Biochemist: How does a nanobody grip a surface where greasy leucines and prolines lie among polar glutamines and threonines? It has to bury the first kind without stranding the second, and that is the problem at this site on a bacterial YdhR family protein.

The target sequence is: MHILIAEFSYSLTEAQLLATAEQLAPNFSAIPGCYEKTWLIDAATSTAGGVYKFRDEASLRAYLASPLWKGVESTPQFTNLTTRVFGVMDAATRVTHGTPAEPATR

The starting nanobody, numbered sequentially rather than by an antibody scheme, is: QVQLQESGGGLVQPGGSLRLSCAASGTISNIISLGWYRQAPGKERELVASILITGVASYAESVEGRFTISRDNVKNTLYLQMNSLKPEDTAMYYCRDYNTGSWGQGTQVTVSS

In silico complex, binder last:
């Protein structure tokens, strides 16, 4: 599993950014090998981004070469785009996914 | 593989109007942003206007209030309505698909008395 973290500044109102994200979301749900994207916003600094989870590095690299990603890179309203790519520390991650217990309900 | 074709350029007097069209050979429904650029002789291409998938537009300061960009996702066509044209608007005008980085072949706009 590999994670892409993308971050950029936007020259839109918060409402415009949110509407843009909602309209684009179906296109991002179809990314091959991407099984989750968390859409990020910090309105105080006009910063947005995403955390993408890919099944493997090859799928992540294919997305970075895709027209959809080139659209993100090239859109004039999105500036200062940065990306980081990470593998996952599987053993530690499994512990934090399996730790939470819900209260008993009986 | 969207191909772009500009049209609507021509010779016009100062104060006149033109409407440019950019026809796409395929769907533009997944294109985040489309734009119009222009290039005058001996100058770099400059962004004139861009439009997001939502219809939100941005304009260069030199054309704001005079030019209007729009997109028709049904006809897969991008438009630039140019009003109150000035000699300094004389240039070759290009449309761009930001998802592919594709350019059209351009259409000439000449503003002269």
């Amino acid at each position: 599993m590999h994670i892409l973290i993308a971050e950029f500044s936007y020259s839109l109102t918060e409402a415009q950014l949110l509407a843009t994200a909602e309209q684009l979301a179906p296109n991002f749900s179809a990314i091959p090998g991407c099984y989750e994207k968390t859409w990020l916003i910090d309105a105080a600094t006009s910063t947005a981004g995403g955390v993408y989870k890919f099944r493997d590095e090859a799928s992540l690299r294919a997305y970075l070469a895709s027209p959809l990603w080139k659209g993100v890179e090239s859109t004039p309203q999105f500036t200062n785009l940065t990306t980081r790519v990470f593998g996952v520390m599987d053993a530690a991650t499994r512990v934090t996914h399996g730790t939470p217990a819900e209260p008993a309900t009986r | 593989q969207v191909q772009l074709q500009e049209s609507g350029g021509g010779l016009v007097q100062p104060g006149g109007s033109l409407r440019l069209s950019c026809a796409a050979s395929g769907t533009i429904s997944n294109i985040i942003s489309l734009g119009w650029y222009r290039q005058a002789p001996g100058k770099e291409r400059e962004l004139v206007a861009s439009i997001l998938i939502t219809g939100v537009a941005s304009y260069a300061e030199s054309v704001e209030g005079r030019f209007t960009i729009s997109r028709d996702n049904v006809k897969n066509t991008l438009y630039l309505q140019m009003n109150s044209l000035k000699p300094e608007d004389t240039a070759m005008y290009y449309c761009r698909d930001y998802n592919t980085g594709s350019w059209g072949q351009g259409t000439q706009v000449t503003v002269s008395s």

Structural biologist: Every structure and every effect on binding we discuss is computed, not measured. Each variant is compared with the parent sequence, meaning the best design up to that point, and all mutations are in the binder.

Biochemist: What does L52V do in CDR2?

Structural biologist: Predicted affinity falls. Binder Leu52 rests against target Leu12 and Gln77, whereas the valine variant cannot be placed reliably. Valine is a carbon shorter and may not reach those partners.

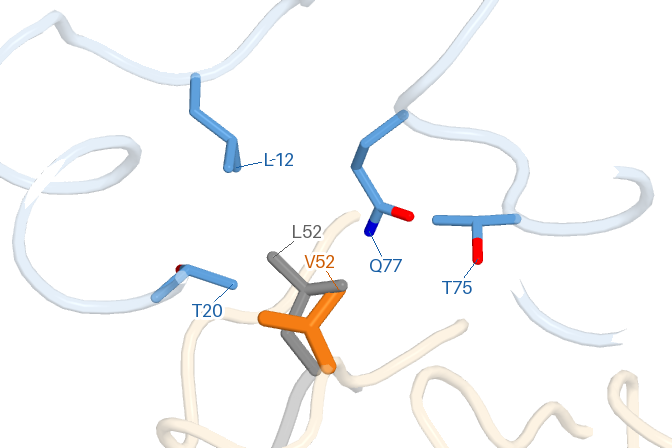
L52V beside target Leu12 and Gln77, with the old side chain gray, the new one orange and target residues blue. Throughout, dashed lines are the polar contacts of just the one model drawn; some don't hold up in repeat predictions, and the text doesn't count them.

Biochemist: And S58L, further along CDR2?

Structural biologist: It is predicted to diminish binding. Binder Ser58 hydrogen-bonds to target Gln77, which a leucine side chain cannot do. The variant's pose is uncertain, but losing that polar partner is a plausible cause.

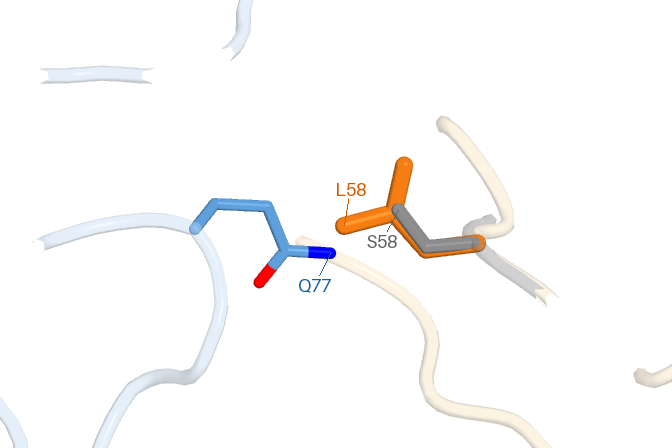
S58L near target Gln77, with the variant laid onto the parent's pose.

Biochemist: What about T54L in the same loop?

Structural biologist: That variant is a poorer predicted binder. Binder Thr54 lies against Thr20 and Gln23 on a target helix. With leucine no dependable arrangement emerges, so I can only infer that a larger, wholly nonpolar group suits these polar neighbors less well.

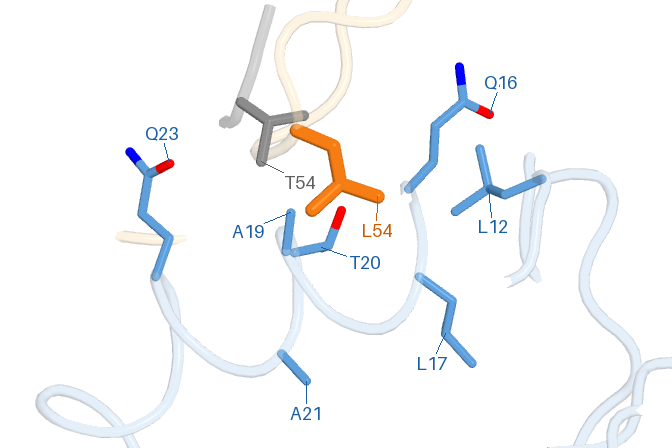
T54L superimposed on the parent's pose, near target Gln16, Thr20 and Gln23.

Biochemist: How does I53Y+T54Q+Y98I+N99T fare, spanning CDR2 and CDR3?

Structural biologist: Predicted affinity is lower. In the parent sequence, Ile53 and Thr54 cover target Thr20, Gln23 and Leu24, with a backbone hydrogen bond between binder Ile53 and target Gln23. Binder Tyr98 meets target Ser74 and Pro76, and binder Asn99 meets target Pro67 and Gly71. The new contacts are unresolved, and no single mutation can be blamed.

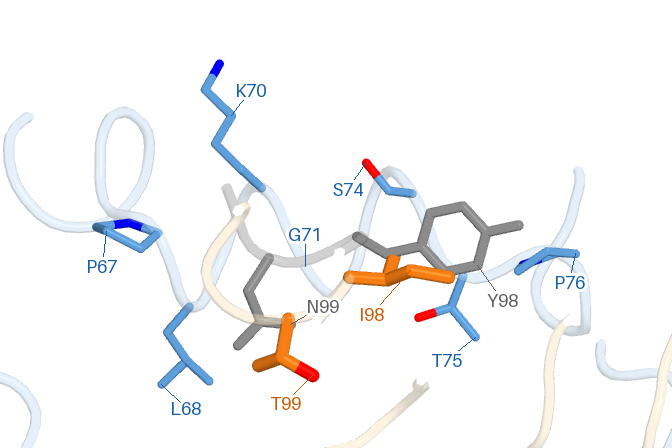
Y98I and N99T with target Pro67, Gly71, Ser74 and Pro76.

Biochemist: And N30R+L52S+T54A+T100G, which touches every CDR?

Structural biologist: It is expected to reduce affinity. Binder Asn30 and Thr100 only graze target Asn27 and Pro67, respectively, while binder Leu52 and Thr54 sit firmly in the interface. Trimming that CDR2 pair may cost packing, though the mutations come together and give no trustworthy pose.

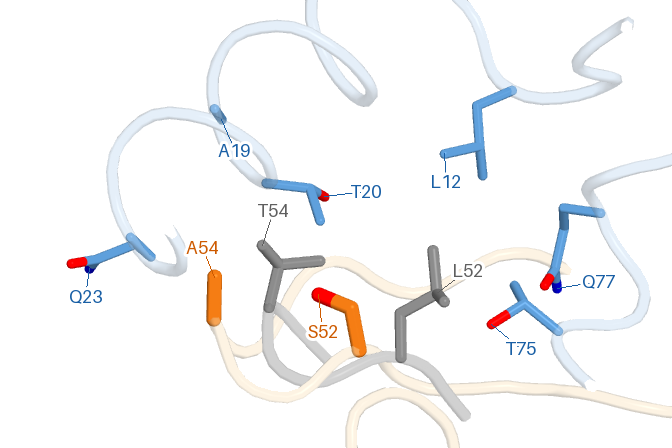
T54A and L52S with target Leu12, Thr20, Gln23 and Gln77.

Biochemist: What if N99G removes that CDR3 side chain altogether?

Structural biologist: Predicted affinity is about the same, and the parent sequence stays. Binder Asn99 touches target Pro67 and Gly71. Where the glycine variant sits is unclear, but the outcome suggests that the amide contributes little here.

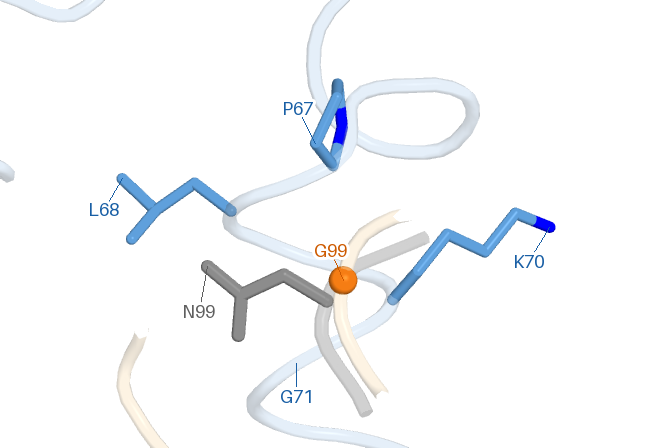
N99G beside target Pro67 and Gly71.

Biochemist: What does S33F do in CDR1?

Structural biologist: It is predicted to diminish binding. Binder Ser33 is tucked against target Thr75, and a phenyl ring needs far more room. Crowding is my guess, since the variant has no well-defined position on the target.

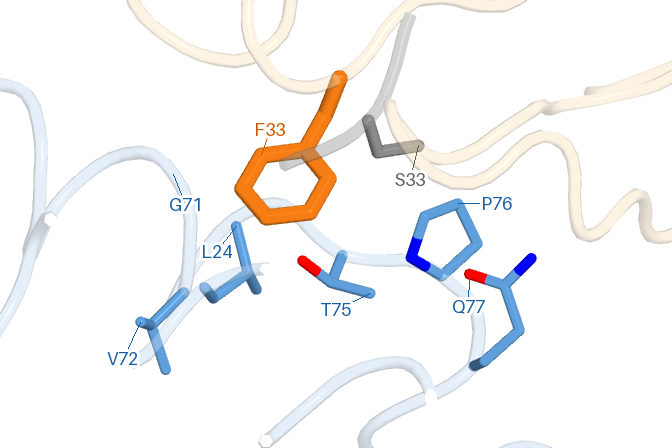
S33F among target Leu24, Val72, Thr75 and Pro76.

Biochemist: How about a set of rings, S33Y+I53Y+T54Y+V56H?

Structural biologist: Predicted affinity falls. The original, smaller side chains fit against target Thr75 and along the target helix bearing Gln16, Thr20, Gln23 and Leu24. The rings may be too bulky collectively, but their placement is doubtful and their effects cannot be separated.

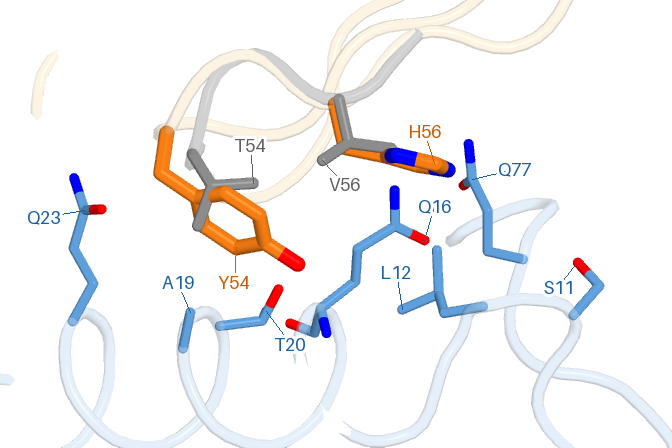
T54Y and V56H laid onto the parent's pose, near target Gln16, Thr20 and Gln23.

Biochemist: And T54N alone?

Structural biologist: Predicted affinity holds roughly steady. Like threonine, binder Asn54 lies against target Thr20 and Gln23, and it adds a hydrogen bond to that Thr20. A modest polar group seems acceptable, but the added bond brings no clear advantage, so threonine stays.

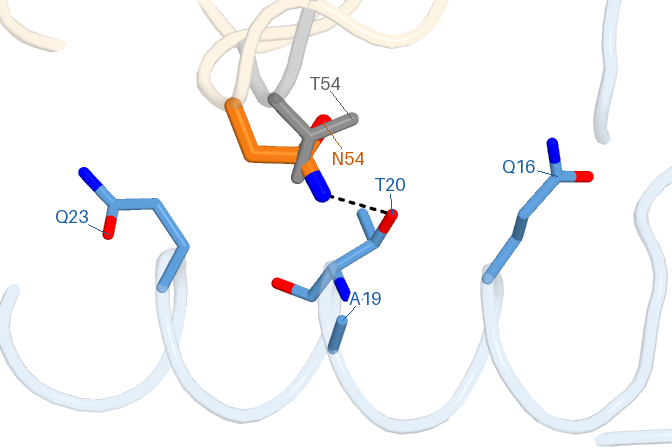
T54N beside target Thr20 and Gln23.

Biochemist: What happens with Y98H in CDR3?

Structural biologist: Predicted affinity rises sharply, and this becomes the parent sequence. Histidine touches the same target residues as tyrosine, Ser74 and Pro76. The gains appear elsewhere: binder Ile31 meets target Asn27, binder Ser33 hydrogen-bonds to target Thr75, and binder Asn99 hydrogen-bonds to the backbone of target Pro67. The smaller ring may let both CDR1 and CDR3 settle closer.

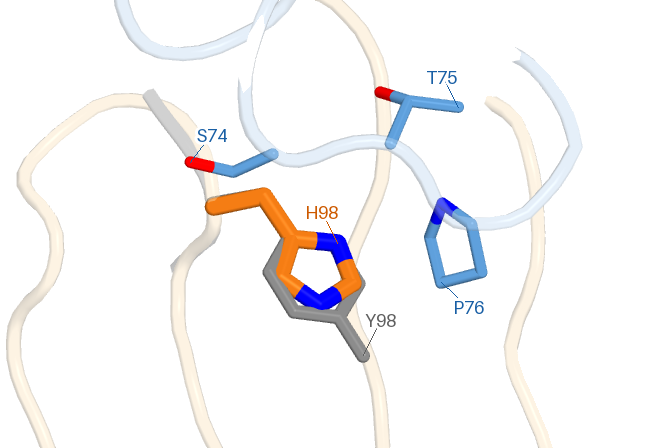
Y98H with target Ser74, Thr75 and Pro76.

Biochemist: On that background, what does S58K do?

Structural biologist: It is predicted to boost binding, and is carried forward with Y98H. Binder Ser58 by now simply rests against target Gln77. Lysine keeps that contact, extends over target Pro76 and hydrogen-bonds to its backbone, while binder Ser50 and Val56 gain backbone hydrogen bonds with target Gln77. Lysine offers a hydrocarbon stem with a hydrogen-bond donor at its tip, which may explain why it differs from leucine here.

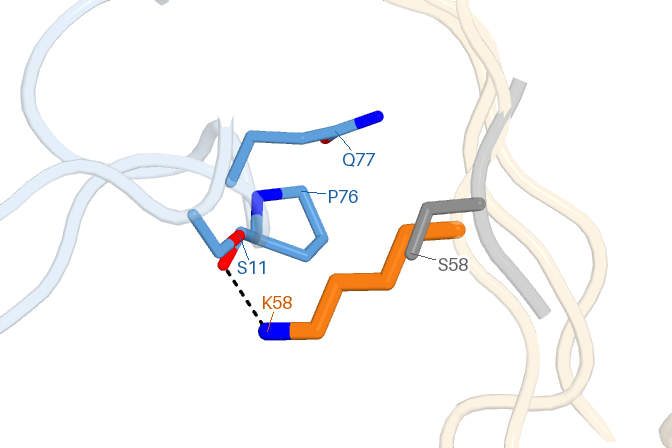
S58K near target Ser11, Pro76 and Gln77.

Biochemist: What about I32A in CDR1?

Structural biologist: Predicted affinity is far lower. Binder Ile32 nestles among target Leu24, Leu68, Gly71, Val72 and Thr75, a largely nonpolar patch between helices. The alanine variant finds no convincing fit, probably because a methyl group leaves much of that patch uncovered.

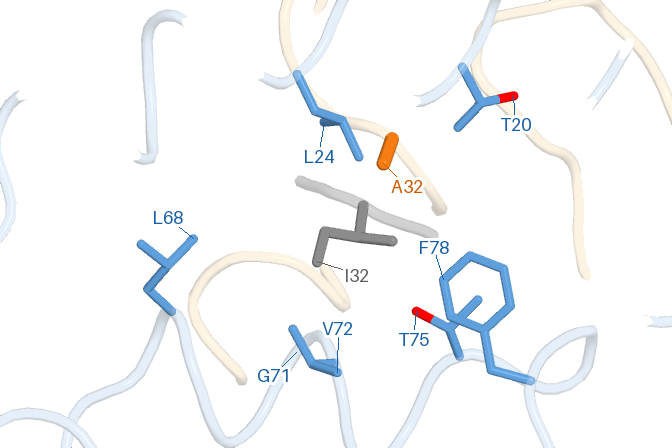
I32A among target Leu24, Leu68, Gly71, Val72 and Thr75.

Biochemist: And N30T+I32F+N99D+G101E, across CDR1 and CDR3?

Structural biologist: This is a much poorer predicted binder. Binder Phe32 reaches target Phe78 but loses target Leu68 and Val72. Binder Asp99 touches target Pro67 and Gly71 but lacks asparagine's hydrogen bond to the proline backbone. Binder Thr30 and Glu101 merely brush target Asn27 and Ser74, and binder Thr54 gains a hydrogen bond to target Thr20. An ill-fitting ring could explain the loss, but nothing isolates it.

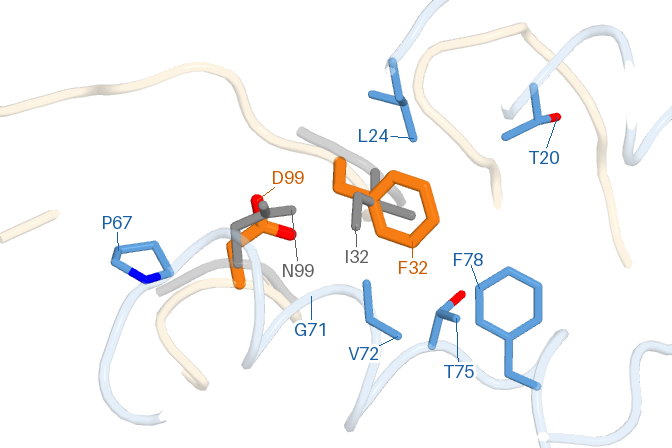
I32F and N99D with target Leu24, Pro67, Gly71, Val72 and Phe78.

Biochemist: What does T54Y do by itself?

Structural biologist: Predicted affinity falls steeply. Binder Tyr54 stays against target Gln23 and even hydrogen-bonds to its backbone, but gives up threonine's contact with target Thr20. Taken with the leucine result, this suggests that a compact fit matters more here than an extra hydrogen bond.

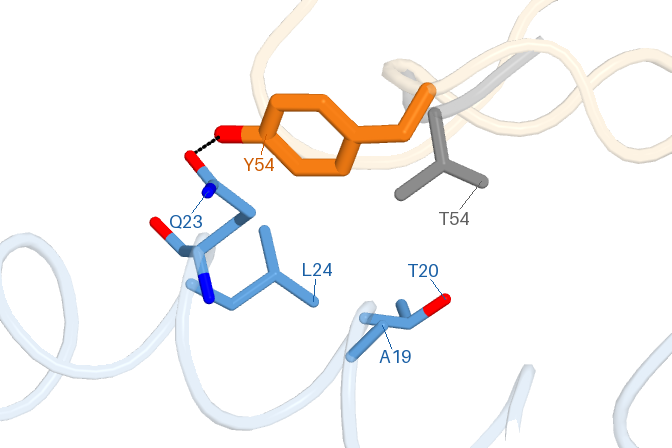
T54Y beside target Thr20, Gln23 and Leu24.

Biochemist: How does the isomer swap L52I fare?

Structural biologist: Predicted binding is essentially unchanged, so leucine stays. Binder Ile52 keeps target Leu12 and Gln77 and adds target Thr20, to which binder Thr54 now hydrogen-bonds. Meanwhile binder Ile32 loses target Thr75, and binder Asn99 trades its hydrogen bond to target Pro67 for contact with target Gly71. The gains and losses seem to cancel.

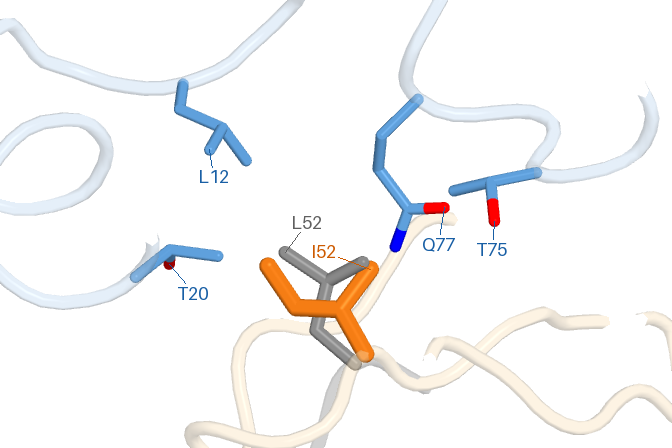
L52I with target Leu12, Thr20 and Gln77.

Biochemist: What about N30S+K58N+H98F+N99A?

Structural biologist: It is expected to reduce affinity greatly. Binder Asn30 has no stable partner, but the Lys58 and Asn99 side chains hydrogen-bond to the target backbone at Pro76 and Pro67, and both are replaced. Phenylalanine also removes histidine's ring nitrogens beside target Ser74 and Pro76. Any of these could matter, and the modelled complex is too uncertain to say which.

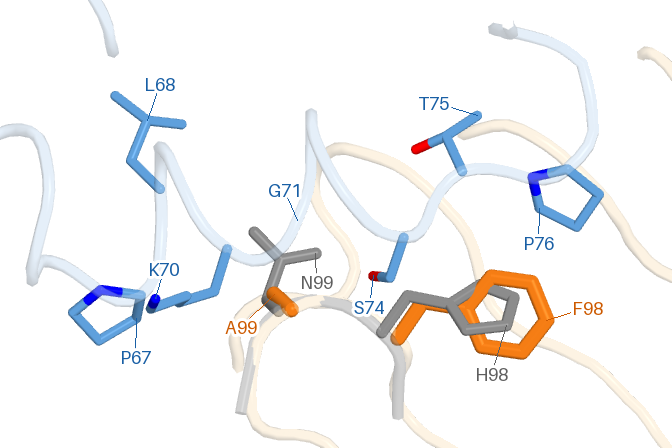
H98F and N99A with target Pro67, Gly71, Ser74 and Pro76.

Biochemist: And N99S on its own?

Structural biologist: Predicted affinity hardly moves, and the parent sequence is kept. Binder Ser99 still touches target Pro67 but drops the hydrogen bond to its backbone. That bond appears dispensable, in keeping with the earlier tolerance of glycine.

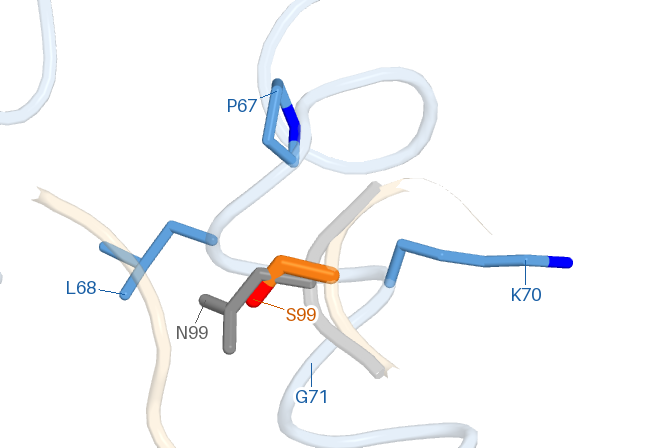
N99S near target Pro67, Lys70 and Gly71.

Biochemist: What does S50D do in CDR2?

Structural biologist: It is predicted to diminish binding severely. Like serine, binder Asp50 contacts target Pro76 and hydrogen-bonds to target Gln77, but the backbone hydrogen bonds linking binder positions 50 and 56 to that glutamine disappear. Binder Lys58 also loses its whole hold on target Pro76, while binder Asn99 picks up target Gly71. A larger, charged group that is costly to bury probably unsettles this network.

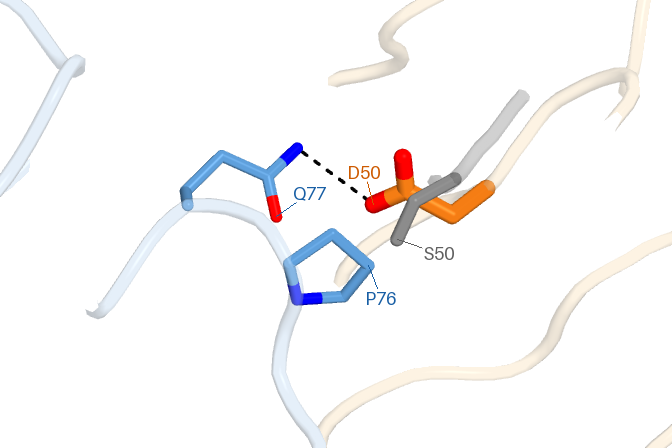
S50D beside target Pro76 and Gln77.

Biochemist: How does I31T+L34M+T54S+N99E fare?

Structural biologist: Predicted affinity is higher, and all four mutations are kept. Binder Ser54 gives up target Gln23 but stays against target Thr20 and hydrogen-bonds to it. Binder Glu99 touches target Pro67 without asparagine's bond. In CDR1, positions 31 and 34 have no lasting target contact before or after, yet binder Asn30 gains a backbone hydrogen bond with target Asn27 and binder Ile32 loses target Thr75. The loop may shift a little, but the contacts do not single out a cause.

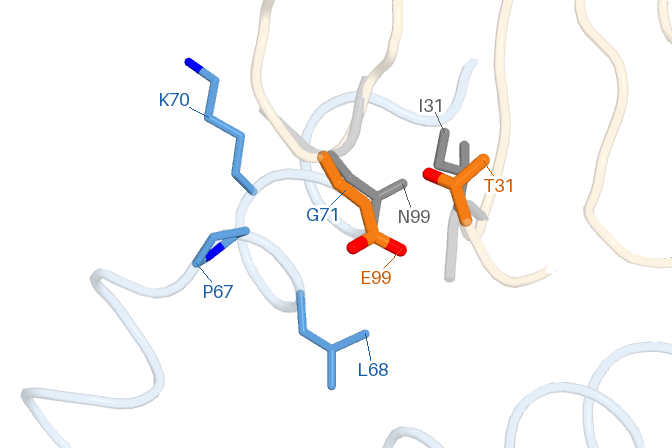
N99E and I31T, with target Pro67, Leu68, Lys70 and Gly71 drawn.

Biochemist: Which design comes out best overall?

Structural biologist: That one, carrying I31T+L34M+T54S+S58K+Y98H+N99E. It is a far better predicted binder than the starting nanobody, and its interface is modelled with confidence. The model also shows a backbone-to-backbone hydrogen bond between binder His98 and target Gly71, and a possible repulsion between binder Arg96 and target Lys70.

Its sequence is: QVQLQESGGGLVQPGGSLRLSCAASGTISNTISMGWYRQAPGKERELVASILISGVAKYAESVEGRFTISRDNVKNTLYLQMNSLKPEDTAMYYCRDHETGSWGQGTQVTVSS

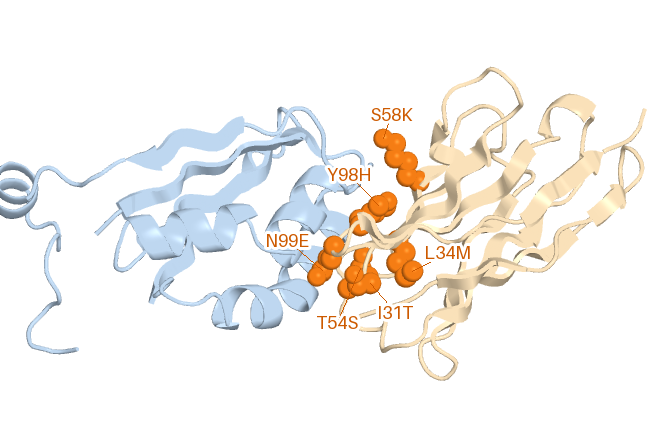
The whole final complex, with the target pale blue, the binder pale orange and side chains that differ from the start as orange spheres.

Biochemist: So what does this target want from a binder?

Structural biologist: The predictions favor medium-sized aliphatic side chains on its nonpolar patches: isoleucine at binder position 32, against target Leu24, Gly71 and Val72, and leucine or isoleucine at 52, against target Leu12. Around the target stretch from Ser74 to Gln77, they favor serines at binder positions 33 and 50, histidine over tyrosine at 98, and a lysine at 58 that reaches the target backbone. Binder position 54 does best with a small polar residue beside target Thr20, while binder position 99 is comparatively forgiving.

They disfavor shortening the binder's side chains at 32 or 52, a large ring at 33 or 54, leucine at 54 or 58, and aspartate at 50. An added hydrogen bond does not by itself raise predicted affinity; it seems to help only when the side chain also fits.